Target, a TfoX N-terminal domain-containing protein from a Thermoplasmata archaeon: MKLYHEERMDPIREAFEADVLLMPDVFPRKMMGCPCYMAGNKMFATIEDDAIVITKLGEEDRETLMAEHDAGPFTHGTKVMSKWMKVPIEKEDDLDVILPFVVKSYEAAAKEYEAGR

Starting nanobody: QVQLQESGGGLVQAGGSLRLSCAGSGRTFDIRRMAWFRQAPGKEREFVSSISSGVDVTVYRDSVKGRFTIARDNAANAVYLQMNSLKPEDTAVYYCAAYGRYDKQIYWGQGTQVTVSS

The two are predicted to dock like this:
Amino acid sequence: MKLYHEERMDPIREAFEADVLLMPDVFPRKMMGCPCYMAGNKMFATIEDDAIVITKLGEEDRETLMAEHDAGPFTHGTKVMSKWMKVPIEKEDDLDVILPFVVKSYEAAAKEYEAGR
Amino acid sequence: QVQLQESGGGLVQAGGSLRLSCAGSGRTFDIRRMAWFRQAPGKEREFVSSISSGVDVTVYRDSVKGRFTIARDNAANAVYLQMNSLKPEDTAVYYCAAYGRYDKQIYWGQGTQVTVSS
């Protein structure tokens, strides 16, 4: 099953990368064919389906995303990753709105990376 | 190619203010977002603030929220960082940065020193 939709999402991915590759120690990877973004060795975001998945948010920020940005828990098969927030993205401007949350996820991942060094 | 030039750094007492400027030139139409980073001696470069080029979406590092304000002047291809209530821990070289979407490169300015004395 194809989880990354290149035709639709490549323009979105390029804009997302322009937002995050400025930050220190950001490394793009592939995970199950999907773009995935690491702070060092700690993942903070991935792109799947027509969405950005934000993986290192605290409870308050997750609640805000769900309430204000149509986010929900990430699901892979039968597994529910309740702390991973899948945020639908229809157009490039949607990225600007969620970027503060992506940065918070990056900062948490970067802090974990620094702590484990 | 994009060139970035920072200005406005200096020495200031704690509690004081400075305004940093960054002027962009060259192929600036490829720039989606401009950002400020800083680096203190012996520490990694860290994100301070960014602003989108198309809409006024700003991002701030938590430690500067409420004290720093980023603003953009699209006609001048410039961004500004107003720094108020400065603390000694804000002492660093401040860098302007942008990611060239077409070139897929990060462009950095040369940096401007900010020193906050106690």

The site is a mostly helical surface. Acidic target residues (Glu14, Asp19, Glu92, Asp93, Asp96) lie alongside nonpolar ones (Ala15, Ala18, Leu99, Pro100, Val103) and a loop running from Leu21 to Pro24. Numbering is sequential along each chain, with no antibody scheme applied. Every structure and binding effect described here is computed rather than measured.

## Variant 1: Proline in CDR3

Problem: What does Tyr99Pro do to the starting nanobody?

Solution: It scores below the start. The tyrosine rests against the target's Ala18, Leu21 and Leu22, whereas proline only grazes Leu22, and the nanobody takes a different pose. Proline probably lacks the reach to cover this nonpolar patch.

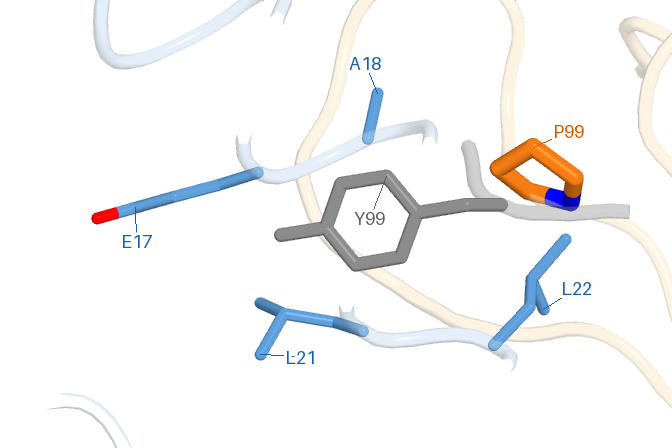
Tyr99Pro near target Ala18, Leu21 and Leu22, with the old side chain gray, the new one orange and target residues blue. These views use one predicted model apiece and draw its polar contacts as dashes; the text follows the consensus of the predictions, so the two can differ.

## Variant 2: Charges for two glycines

Problem: How do Gly54Lys in CDR2 and Gly100Asp in CDR3 fare together?

Solution: The pair is strongly favored by the calculation and becomes the running best. Neither glycine has a steady target contact, nor does the new Asp100, but Lys54 forms a salt bridge with the target's Asp93. The pose shifts: binder Arg32 gains a hydrogen bond to the backbone of target Ala15, and binder Arg33 loses its bridge to target Asp96. Binder Glu44 also escapes the like charges of target Asp25 and Glu114. The lysine is a plausible contributor, though neither swap is tested alone.

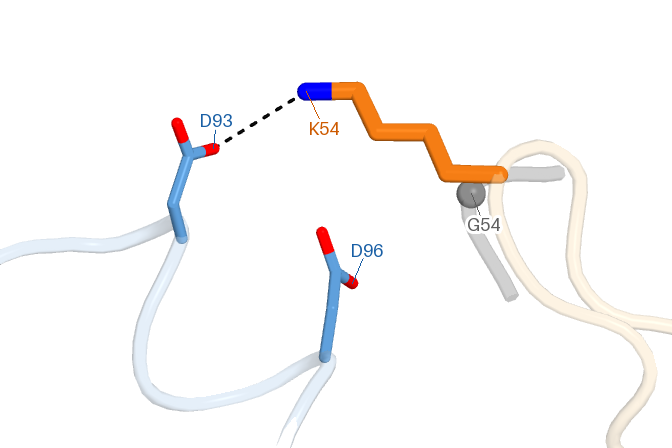
Gly54Lys near target Asp93 and Asp96, with the old binder laid onto the new pose.

## Variant 3: Arginine to lysine

Problem: Is Arg101Lys in CDR3 an even exchange?

Solution: It scores far below the running best. Lysine keeps the salt bridge to the target's Glu92 but loses arginine's packing against Glu14 and Ala15. Charge alone seems insufficient, and arginine's broad, flat tip may matter too.

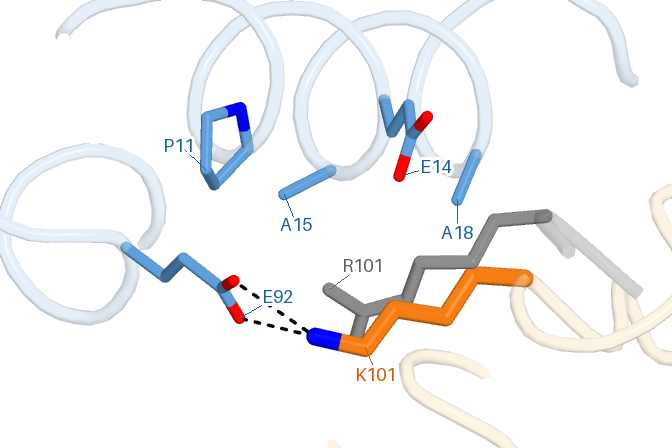
Arg101Lys near target Glu14, Ala15 and Glu92.

## Variant 4: Alanine and asparagine in CDR3

Problem: What follows from Tyr99Ala with Asp103Asn?

Solution: The combination is predicted to be very damaging. Ala99 still meets the target's Ala18 and Leu22 but misses Leu21, and binder Arg101 comes off target Glu14. Binder position 103 has no steady target contact in either form, so any part it plays is probably indirect.

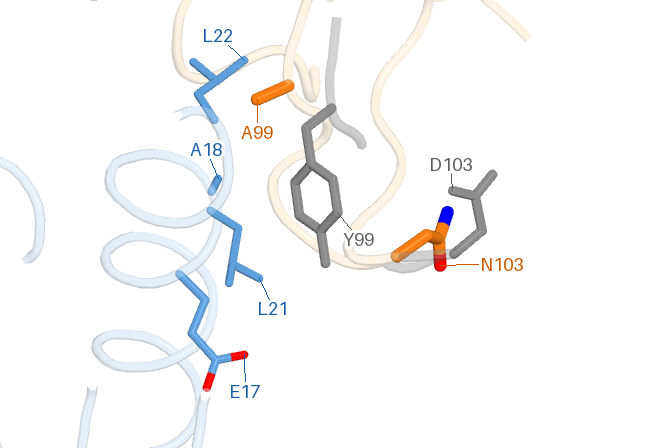
Tyr99Ala and Asp103Asn, with target Ala18, Leu21 and Leu22.

## Variant 5: Isoleucine and alanine

Problem: How does Arg33Ile in CDR1 combine with Tyr99Ala?

Solution: This variant is far inferior by the score. Position 33 moves from the target's Asp19 to Leu22, and Ala99 keeps only Leu22 of the tyrosine's partners. As the pose shifts, binder Arg32 loses its contacts with target Ala18 and Glu92 and its hydrogen bond to Ala15. The cost cannot be assigned to either swap from this result.

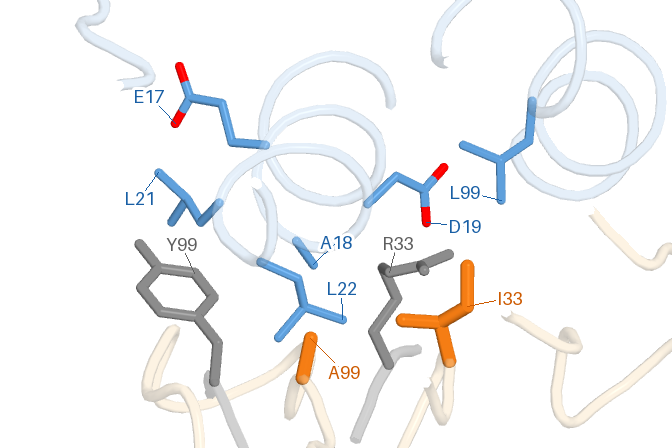
Arg33Ile and Tyr99Ala near target Ala18, Asp19, Leu21 and Leu22.

## Variant 6: Glycine in CDR2

Problem: What is the effect of Ser52Gly?

Solution: It is predicted to weaken binding greatly. Serine only brushes the target's Leu99, and glycine has no steady contact. Binder Arg32 also loses its bridge to target Glu92. So large a penalty for so light a contact suggests that serine helps shape the loop.

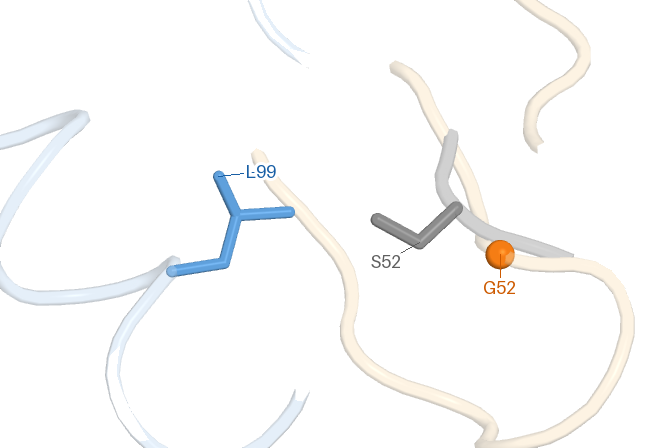
Ser52Gly near target Leu99.

## Variant 7: Tyrosine and methionine

Problem: What happens with Arg32Tyr in CDR1 plus Arg101Met?

Solution: The calculation heavily disfavors them and cannot place the nanobody reliably. In the running best, Arg32 bridges the target's Asp19, Glu92 and Asp96, and Arg101 also bridges Glu92. Neutral side chains cannot make these ion pairs, which may explain the loss.

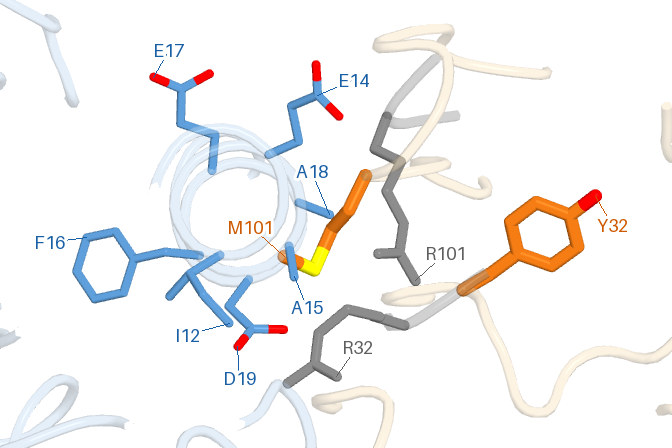
Arg32Tyr and Arg101Met near target Glu14, Ala15 and Asp19, with the variant laid onto the earlier pose.

## Variant 8: Proline in CDR2

Problem: Does Ser52Pro suit this loop?

Solution: It scores far below the running best. A faint contact with the target's Leu99 gives way to an equally faint one with Asp96, which explains little. Proline restricts the backbone and, like glycine, lacks serine's hydroxyl.

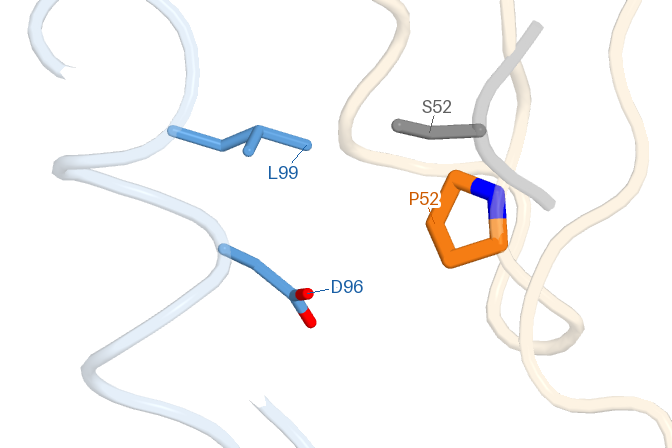
Ser52Pro near target Asp96 and Leu99.

## Variant 9: Alanine alone

Problem: What does Tyr99Ala do by itself?

Solution: It is inferior to the running best by the score. The contact with the target's Leu21 disappears, as do those of binder Lys54 with target Asp93 and binder Arg101 with target Glu14. A new bridge from binder Arg33 to target Asp19 evidently does not compensate. The drop is smaller than in variants 4 and 5, suggesting that Asp103Asn and Arg33Ile each add a cost alongside this alanine.

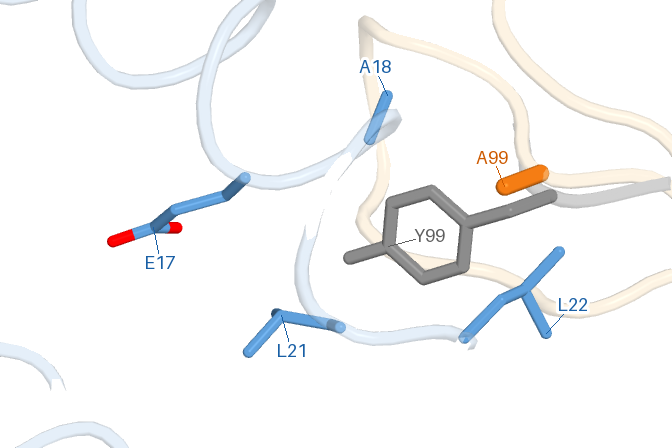
Tyr99Ala near target Ala18, Leu21 and Leu22.

## Variant 10: Valine in CDR2

Problem: How does Ser52Val compare?

Solution: The swap is predicted to be highly damaging. Valine packs more fully against the target's Leu99, but binder Arg32 loses its hold on target Ala15 and Ala18. With smaller, stiffer and greasier replacements all faring badly, serine's size and hydroxyl may support the surrounding loops.

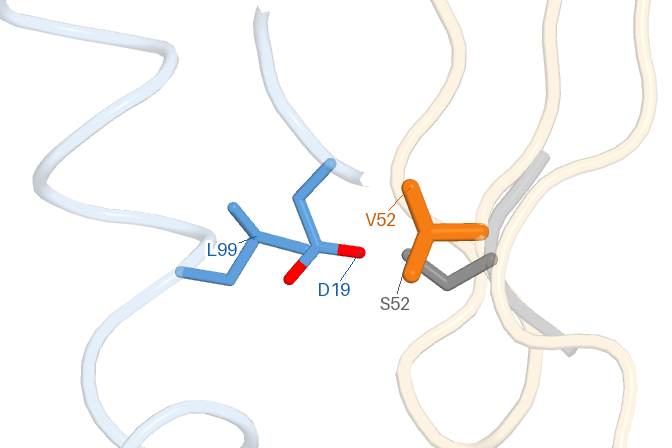
Ser52Val near target Asp19 and Leu99.

## Variant 11: Methionine in CDR3

Problem: What comes of Tyr102Met?

Solution: The calculation strongly disfavors it. Neither side chain steadily touches the target, yet the pose shifts, taking binder Phe47 off target Pro24 and binder Val57 off target Leu99 and Pro100. The ring may brace CDR3, though the contacts cannot establish that.

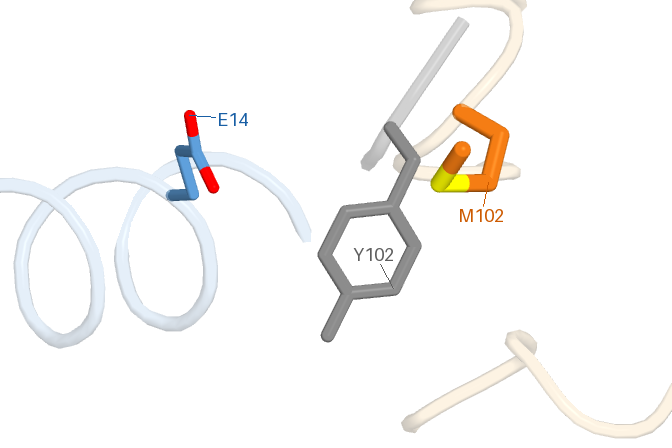
Tyr102Met with target Glu14.

## Variant 12: Serine and histidine

Problem: Can Arg32Ser and Arg101His serve at the acidic patch?

Solution: They score far below the running best, and no dependable pose emerges. Serine is short and histidine mostly uncharged, so neither is likely to reproduce the arginines' bridges to the target's carboxylates.

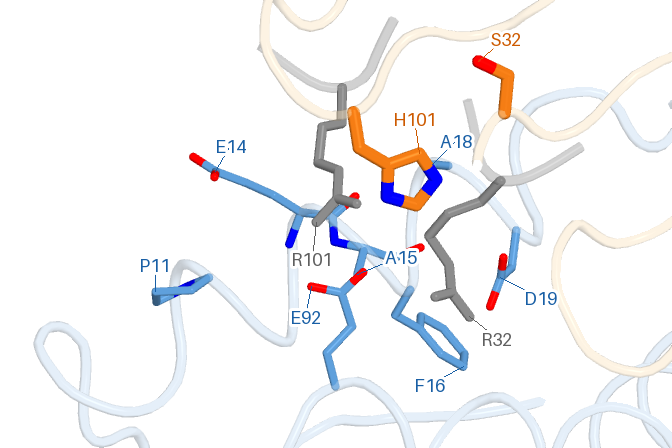
Arg32Ser and Arg101His near target Glu14, Asp19 and Glu92, with the variant laid onto the earlier pose.

## Variant 13: Asparagine at 101

Problem: Where does Arg101Asn leave the design?

Solution: Binding is predicted to weaken sharply. Asparagine only skims the target's Glu14, giving up Ala15 and the Glu92 bridge. The pose shifts, and binder Tyr99 slips off target Leu21. Together with the lysine result, this suggests a need for both arginine's charge and its shape.

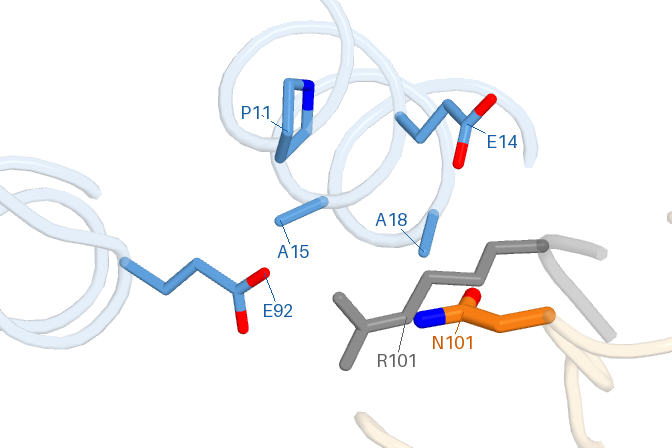
Arg101Asn near target Glu14, Ala15 and Glu92.

## Variant 14: Two swaps in CDR2

Problem: How do Lys54Val and Val57Phe perform?

Solution: The pair is far inferior by the score, and its placement is uncertain. Valine cannot make the lysine's bridge to the target's Asp93, and phenylalanine may be too bulky where Val57 lies against target Leu99 and Pro100. Either or both could be responsible.

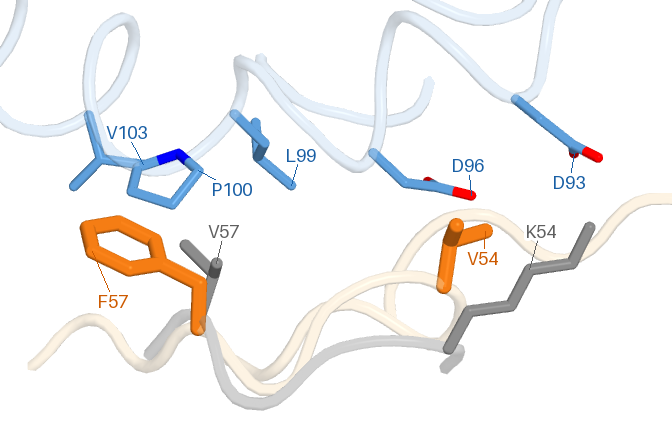
Lys54Val and Val57Phe near target Asp93, Leu99 and Pro100, with the variant laid onto the earlier pose.

## Variant 15: Two aspartates

Problem: What do Ala35Asp in CDR1 and Tyr99Asp bring?

Solution: They are predicted to be severely damaging, leaving no trustworthy pose. Ala35 lightly touches the target's Leu22, and Tyr99 covers Ala18, Leu21 and Leu22. Carboxylates are probably costly to bury on this nonpolar patch, especially with target acids nearby.

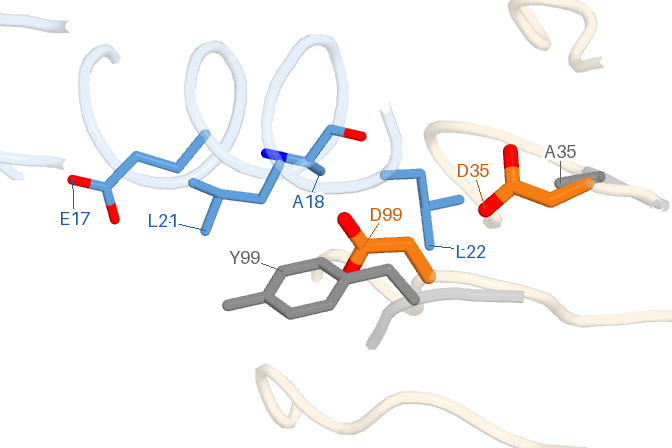
Ala35Asp and Tyr99Asp near target Ala18, Leu21 and Leu22, with the variant laid onto the earlier pose.

## Variant 16: Glycine in CDR3

Problem: How does Lys104Gly affect the design?

Solution: It scores above the running best and takes its place. The lysine sits close to the target's Arg13, another positive charge, while glycine has no steady target contact. Relief of that repulsion is the likely benefit.

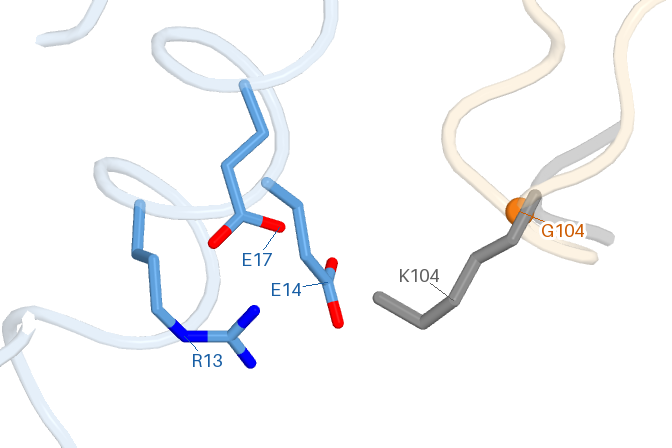
Lys104Gly near target Arg13, Glu14 and Glu17.

## Variant 17: Isoleucine alone

Problem: What does Arg33Ile do as a single swap, with Gly104 in place?

Solution: It is predicted to be advantageous and is carried forward. Both side chains pack against the target's Asp19, and the arginine has no salt bridge to lose here. The unchanged contact does not explain the gain, though shedding an unpaired charge may help. Variant 5 carries the same swap with Ala99 and Lys104, so its value appears to depend on context.

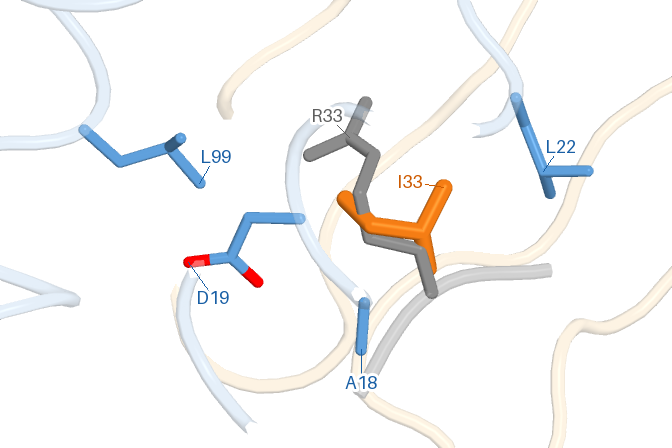
Arg33Ile near target Asp19 and Leu22.

## What this target wants

The best design overall is variant 17, which carries Arg33Ile, Gly54Lys, Gly100Asp and Lys104Gly. It scores far above the start, with a confidently modelled interface.

Final nanobody: QVQLQESGGGLVQAGGSLRLSCAGSGRTFDIRIMAWFRQAPGKEREFVSSISSKVDVTVYRDSVKGRFTIARDNAANAVYLQMNSLKPEDTAVYYCAAYDRYDGQIYWGQGTQVTVSS

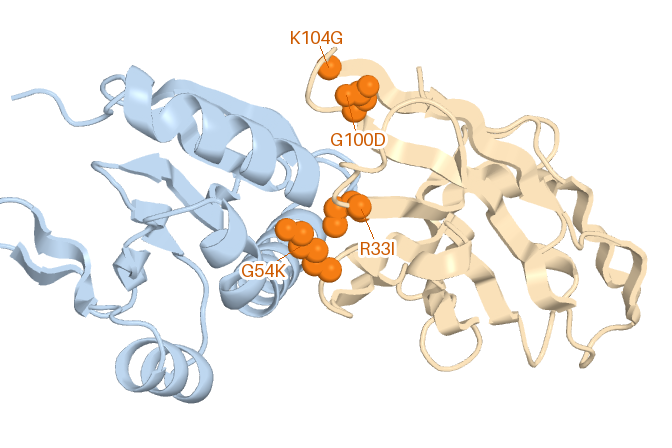
The final complex, with the target pale blue, the binder pale orange and side chains that differ from the start as orange spheres.

The predictions favor positive side chains that pair directly with the target's acids. Binder Arg32 bridges target Asp19, Glu92 and Asp96, and binder Lys54 reaches Asp93, although neither is tested alone. Binder position 101 prefers arginine, which bridges target Glu92 while lying against Glu14 and Ala15.

They also favor nonpolar cover, particularly the ring of binder Tyr99 over target Ala18, Leu21 and Leu22. The binder's Phe47 and Ile106 help cover target Leu22, while its Val57 and Val59 cover the patch around target Val103. In this setting, isoleucine is preferred to arginine at binder position 33.

The calculations argue against a positive charge beside the target's Arg13, the pair of aspartates facing its Leu22, and shrinking the binder's Tyr99. They also favor keeping the binder's Ser52 and Tyr102, which make little or no target contact yet are costly to replace in every variant tried.